The target is a MaoC family dehydratase from Actinomycetota.

Target sequence: MTTIDLSSVDVLAGLAGVEHGPTGWLTLTQDRIDTFAAITEDRQWIHVDPVRAAAGPFGGTIGHGYFTLSLVAHWIYELFPLPDGVTSINYGLNKVRFPAPVPVGSRLRMTATVQSFTPFDDGADAVIRCVIELAGAPKPACVAEPVLRLVRAV

Starting binder sequence: GKLSPEERKEKRKENKKDAYKTLRTMFRKNKKVKEKYGEEFALSDDEMKEGLLIYFQKMFGVEEEWPSPDDPEERDRALRKLVKKVKKEVEAE

Folding the sequences together gives this model.
Amino acid sequence: MTTIDLSSVDVLAGLAGVEHGPTGWLTLTQDRIDTFAAITEDRQWIHVDPVRAAAGPFGGTIGHGYFTLSLVAHWIYELFPLPDGVTSINYGLNKVRFPAPVPVGSRLRMTATVQSFTPFDDGADAVIRCVIELAGAPKPACVAEPVLRLVRAV
Amino acid sequence: GKLSPEERKEKRKENKKDAYKTLRTMFRKNKKVKEKYGEEFALSDDEMKEGLLIYFQKMFGVEEEWPSPDDPEERDRALRKLVKKVKKEVEAE
Repeated sequence: MTTIDLSSVDVLAGLAGVEHGPTGWLTLTQDRIDTFAAITEDRQWIHVDPVRAAAGPFGGTIGHGYFTLSLVAHWIYELFPLPDGVTSINYGLNKVRFPAPVPVGSRLRMTATVQSFTPFDDGADAVIRCVIELAGAPKPACVAEPVLRLVRAV
Repeated sequence: GKLSPEERKEKRKENKKDAYKTLRTMFRKNKKVKEKYGEEFALSDDEMKEGLLIYFQKMFGVEEEWPSPDDPEERDRALRKLVKKVKKEVEAE
């Protein structure tokens, strides 16, 4: 497993372009959808009403795109464990897309590729391209580019 | 990846056919929901339109151009017309 080394741009460039993963699978249960709907107050029938959604365009409920995006935080440190003395700040996101809807019961997993590092005096910003796979689908559930701000605690 | 004007027109036509088939399936399933659970649990005509709009947003994207963002009243009119048409067709089955 590759540990991120903030000591040089050449070492960080060696990480770029290498795909990590996949993670294990996570199943999107109706309980997970209902919980996310409750805490975000996004209770549209297509997410939380299985009876209406059974007649809907996807034959059942679907997850929220933002729930799928949130799984980046679940998996990213599994794929890129930080060395001691490095703190990661969730600085932002560049591009995010949701190419496929995620039906209830779907299995999701992630791969990730370091896209770039931008060093600065006391750390670096890492852009990581994350692809969340939807099992059995031709398109991913989510493609996202988180920006992690990595800071040395020296 | 950017489609030519001719390719976009053909894709839009295919998307409309897919939307029509999807809506037929929705009305058939809605009939079964009404029979099993009662009318209050079935999708209303407005919910059918909403469901089809969600389908368009997920399947067509901004780049697919149907319904057009620049003419929201024309889009709404077309969707309502399609919902009414398909409802009558499925009810006649």

All structures and binding effects described here are computed, and none has been measured.

Q: Phe41, in a loop of the binder, only grazes the target's Val51 and Arg52. What happens when the substitution is Phe41 to Lys?

A: Predicted binding is reduced, and the starting sequence remains the working design. The variant cannot be placed on the target with confidence, so any explanation is an inference. Lysine puts a positive charge near the target's Arg52, and it also removes a ring that may support the binder's loop.

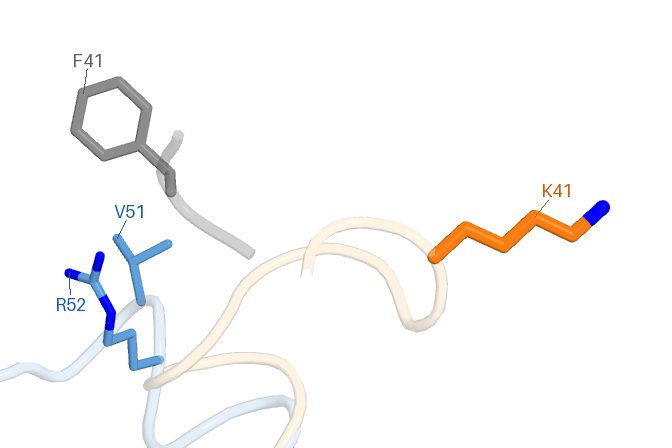
Phe41 to Lys, overlaid on the earlier pose near the target's Val51 and Arg52, with the old side chain in gray, the new one in orange and target residues in blue. These views use one predicted model apiece and draw its polar contacts as dashes; only those that persist from model to model count as bonds in the text.

Q: The same Phe41, with its light touch on the target's Val51 and Arg52, can instead lose its side chain altogether. How does Phe41 to Gly fare?

A: This too reduces predicted binding, and Phe41 stays. No reliable pose emerges. Glycine is uncharged, so repulsion from the target's Arg52 cannot explain both results. Their common feature is the loss of the ring, which may help shape the loop even though it hardly meets the target.

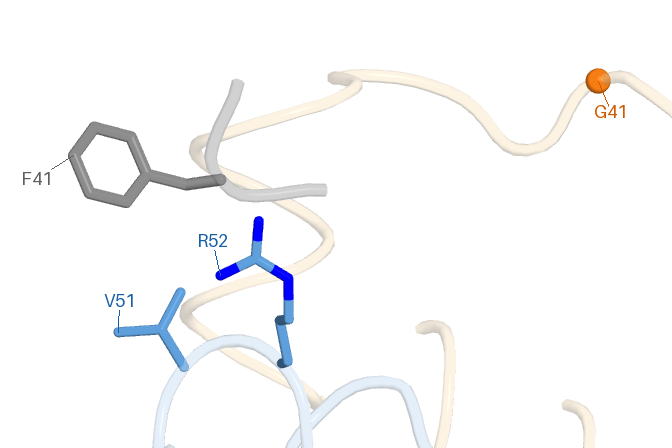
Phe41 to Gly, overlaid on the earlier pose, with the target's Val51 and Arg52.

Q: Ile54, in the binder's second helix, rests against the target's Ile46 and Phe58. What does Ile54 to Val do?

A: Predicted binding is reduced, so the working design keeps isoleucine. The variant's position on the target is uncertain. Valine is similar in chemistry but one carbon shorter, and it probably fills this hydrophobic contact less completely.

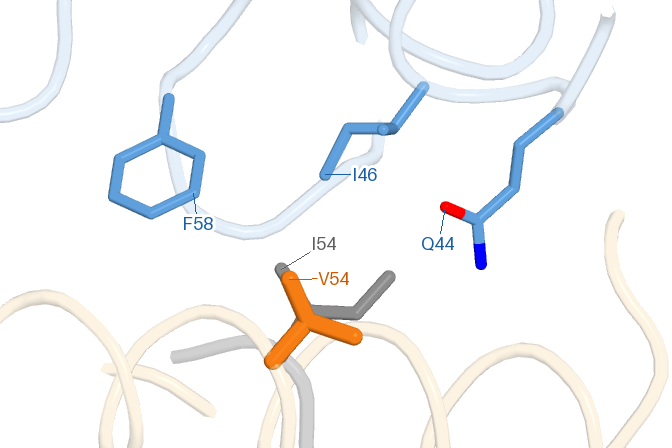
Ile54 to Val, overlaid on the earlier pose, with the target's Gln44, Ile46 and Phe58.

Q: Met26, in the binder's first helix, lies against Gly56 and Pro57 in a target loop. What follows from Met26 to Leu?

A: The step reduces predicted binding and is not kept. There is no dependable pose to inspect. Both residues are hydrophobic, so shape is the likelier cause: methionine's flexible, unbranched chain may settle over the glycine and proline in a way that branched leucine cannot.

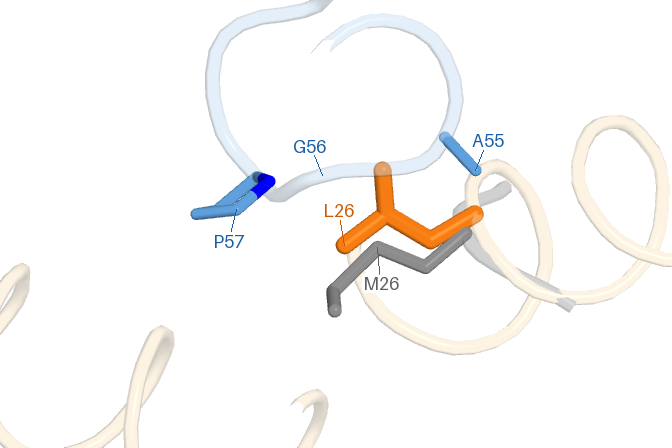
Met26 to Leu, overlaid on the earlier pose, with the target's Ala55, Gly56 and Pro57.

Q: Gly51, in the binder's second helix, makes faint contact with the target's Trp45 and Pro57. What is the effect of Gly51 to Met?

A: Predicted binding is reduced, and glycine stays. The modelling finds no convincing placement for the variant. A glycine that already reaches the target suggests a close approach of the helix, which may leave no room for a long side chain.

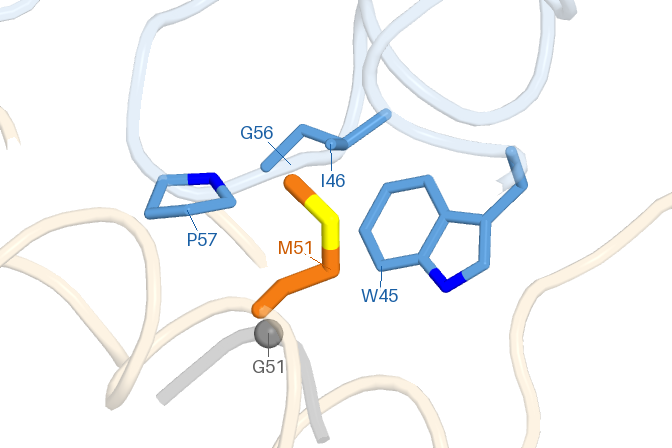
Gly51 to Met, overlaid on the earlier pose, with the target's Trp45, Ile46, Gly56 and Pro57.

Q: Glu40, in the binder's loop, forms a backbone hydrogen bond with the target's Arg52. How does Glu40 to Tyr turn out?

A: With tyrosine, predicted binding is reduced, and the substitution is dropped. The pose becomes unreliable. A backbone bond does not require a particular side chain, so the cost may lie in losing a negative charge near the arginine or in altering the loop's shape.

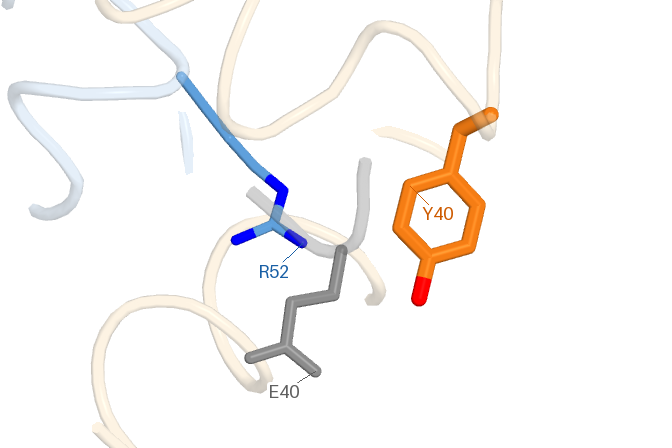
Glu40 to Tyr, overlaid on the earlier pose, with the target's Arg52.

Q: The next step returns to Glu40 and its backbone bond to the target's Arg52. What does the smaller, branched residue in Glu40 to Val bring?

A: It reduces predicted binding, again without a trustworthy pose, and Glu40 is retained. Since a large ring and a small aliphatic group both do worse, bulk alone is an unlikely explanation. Both lack glutamate's charge and polarity.

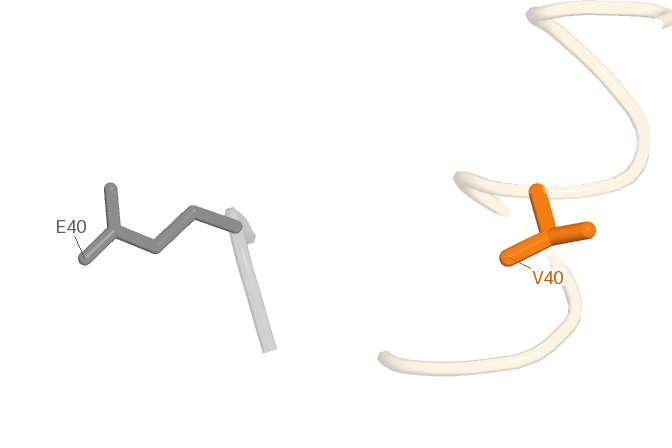
Glu40 to Val, overlaid on the earlier pose, with no target residue near enough to be drawn.

Q: Phe56, in the binder's second helix, has no consistent contact with the target. What comes of Phe56 to Leu?

A: Predicted binding is reduced, and the working design is still the starting sequence. The variant has no well-defined position on the target. Interface contacts do not explain this, though the ring may contribute to the binder's own packing.

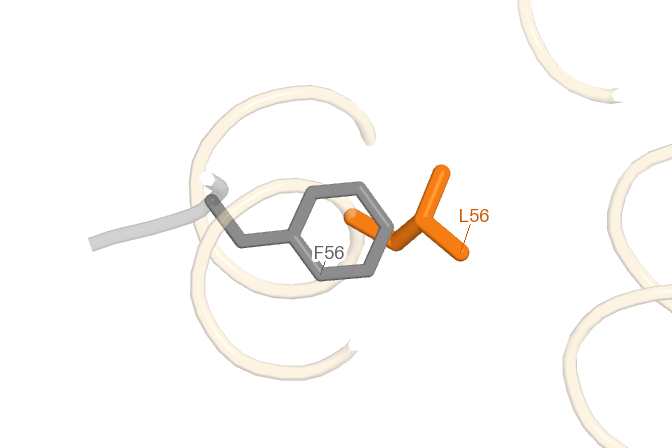
Phe56 to Leu, overlaid on the earlier pose, with no target residue near enough to be drawn.

Q: Tyr37, in the binder's first helix, leans on the target's Val51. What happens with Tyr37 to His?

A: Predicted binding is greatly improved, and His37 enters the working design. Histidine still sits against the target's Val51, while elsewhere the binder's Met59 gains contact with the target's Pro101. The smaller ring may let the binder settle a little differently, although the local contact alone does not account for so large a gain.

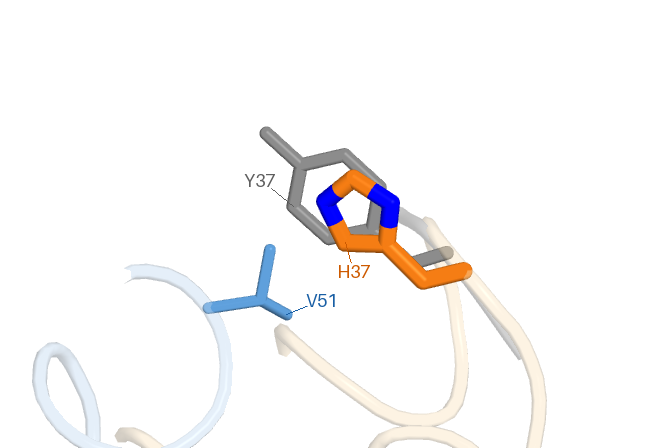
Tyr37 to His, with the target's Val51.

Q: In the design carrying His37, Lys58 of the binder's second helix touches the target's Phe58 and Pro101. What is the result of Lys58 to Phe?

A: The step improves predicted binding and is carried forward. The binder's new phenylalanine packs against the target's Phe58, Phe98, Ala100 and Pro101, and it forms a backbone hydrogen bond with the target's Lys139. This patch of target loops is largely nonpolar. A broad aromatic ring probably covers it better than lysine's thin chain, and it brings no charge to be buried.

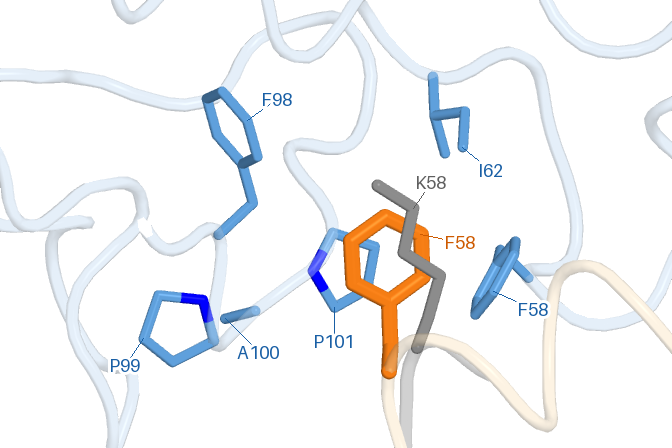
Lys58 to Phe in the binder, with the target's Phe58, Ile62, Phe98, Pro99, Ala100 and Pro101.

Q: Lys11, in the binder's first helix, makes no lasting contact with the target. How does Lys11 to Arg fare?

A: Predicted binding is improved, so Arg11 joins His37 and Phe58 in the working design. The arginine makes no steady target contact either, and the interface offers no explanation. It keeps the positive charge, and any benefit may be indirect, through the binder's own helix.

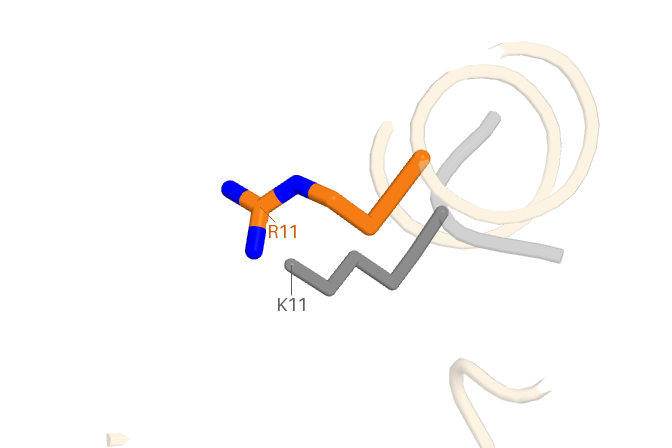
Lys11 to Arg, with no target residue near enough to be drawn.

Q: Lys29, also in the binder's first helix, lies against the target's Ala55. What does Lys29 to Tyr do?

A: Predicted binding is sharply reduced, and Lys29 stays. Tyrosine touches the target's Ala54 as well as Ala55, so a wider contact is not necessarily a better one. The rigid ring may fit these small helical residues less comfortably than a flexible lysine, or the lost charge may matter.

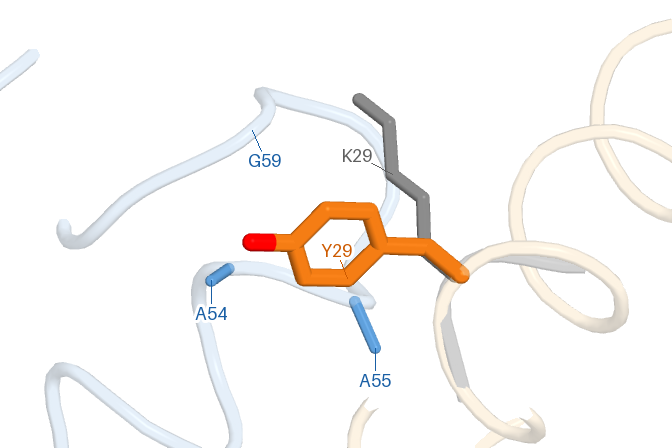
Lys29 to Tyr, with the target's Ala54, Ala55 and Gly59.

Q: The binder's neighboring Asn30 also rests on the target's Ala55. What follows from Asn30 to Tyr?

A: There is a large reduction in predicted binding, and the working design keeps asparagine. Tyrosine only skims the target's Ala55, while the binder's Phe41 now presses on the target's Val51. The ring may be too big for asparagine's place and may shift this part of the binder, with the new Phe41 contact failing to compensate.

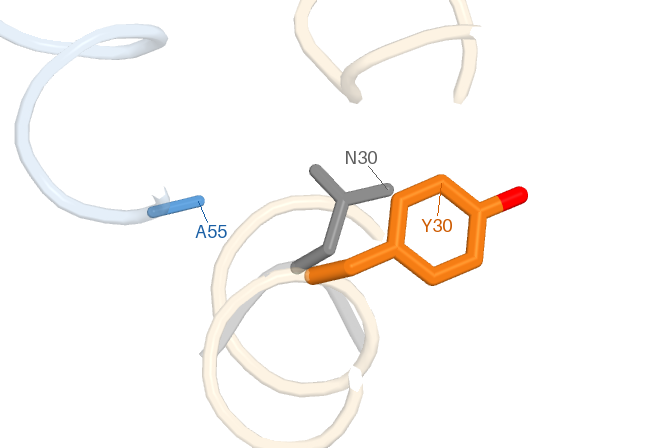
Asn30 to Tyr, with the target's Ala55.

Q: His37 of the working design sits against the target's Val51. What is the effect of His37 to Leu?

A: Leucine reduces predicted binding, so His37 remains. The new side chain makes only marginal contact with the target's Val51, although leucine and valine might seem natural partners. Histidine has now outperformed both tyrosine and leucine, which suggests that a compact, flat, polar ring suits this position better than a larger ring or a purely hydrophobic branch.

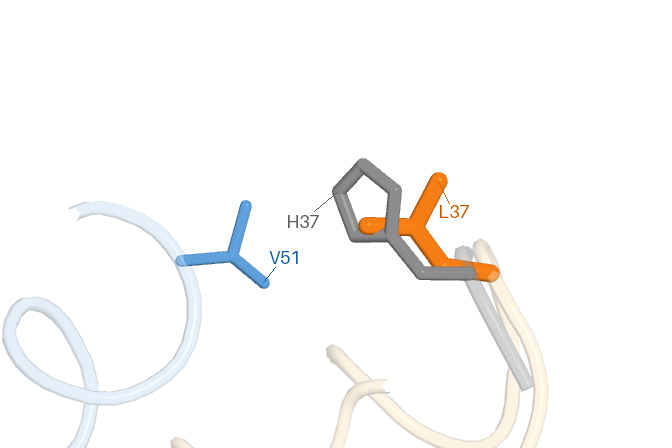
His37 to Leu, with the target's Val51.

Q: In the working design, Glu40 still makes its backbone hydrogen bond to the target's Arg52. How does Glu40 to Met turn out?

A: Predicted binding is reduced, and glutamate is kept. Methionine preserves the backbone bond, so that bond is not all that matters here. Tyrosine, valine and methionine differ in shape but are all uncharged. Glutamate's negative charge may therefore be useful, either near the target's Arg52 or within the binder's loop.

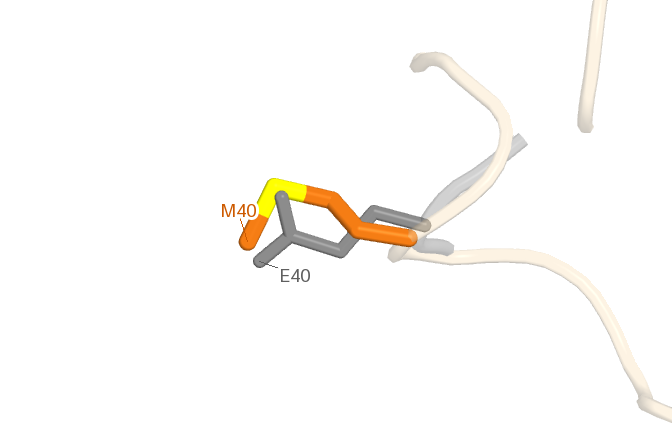
Glu40 to Met, with no target residue near enough to be drawn.

The best design overall combines Tyr37 to His, Lys58 to Phe and Lys11 to Arg. Its predicted binding is greatly improved over the start, and its interface is modelled with confidence.

Final binder sequence: GKLSPEERKERRKENKKDAYKTLRTMFRKNKKVKEKHGEEFALSDDEMKEGLLIYFQFMFGVEEEWPSPDDPEERDRALRKLVKKVKKEVEAE

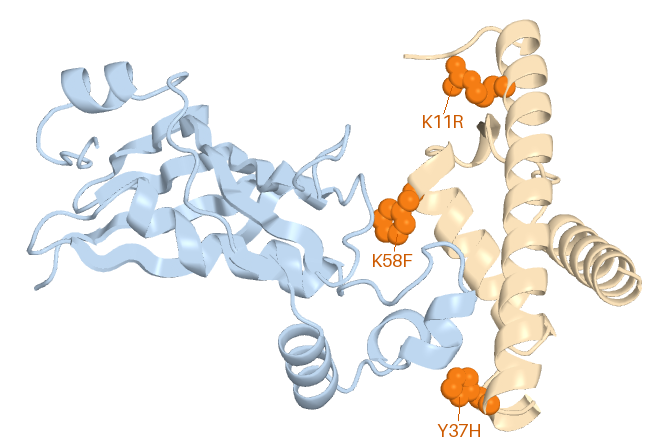
The whole final complex, with the target in pale blue, the binder in pale orange and the side chains that differ from the start as orange spheres.

For this target, the predictions favor a binder that covers the nonpolar surfaces with closely fitted side chains. An aromatic ring at binder position 58 suits the patch formed by the target's Phe58, Phe98, Ala100 and Pro101. The binder's Ile54 meets the target's Ile46 and Phe58, and its Met26 lies over the target's Gly56 and Pro57; even conservative replacements of these are disfavored. The binder's Tyr55, never varied, adds packing against the target's Pro57 and Phe58.

Along the target's helical stretch from Val51 to Ala55, the predictions favor a compact histidine at binder position 37, with Lys29 and Asn30 against the target's Ala55 and glutamate at position 40 beside its Arg52. Other contacts persist in the models but are untested by substitution: the binder's Glu47 forms a salt bridge with the target's Arg52, its Glu50 hydrogen-bonds to the target's Gln44 and Trp45, and its Leu43 packs against the target's Trp45, Arg52 and Ala55.

The predictions argue against tyrosine at binder positions 29 and 30, a long side chain in place of Gly51, and the uncharged residues tried at position 40. They also favor keeping the binder's Phe41 and Phe56 and using arginine at position 11, even though these residues have little or no contact with the target.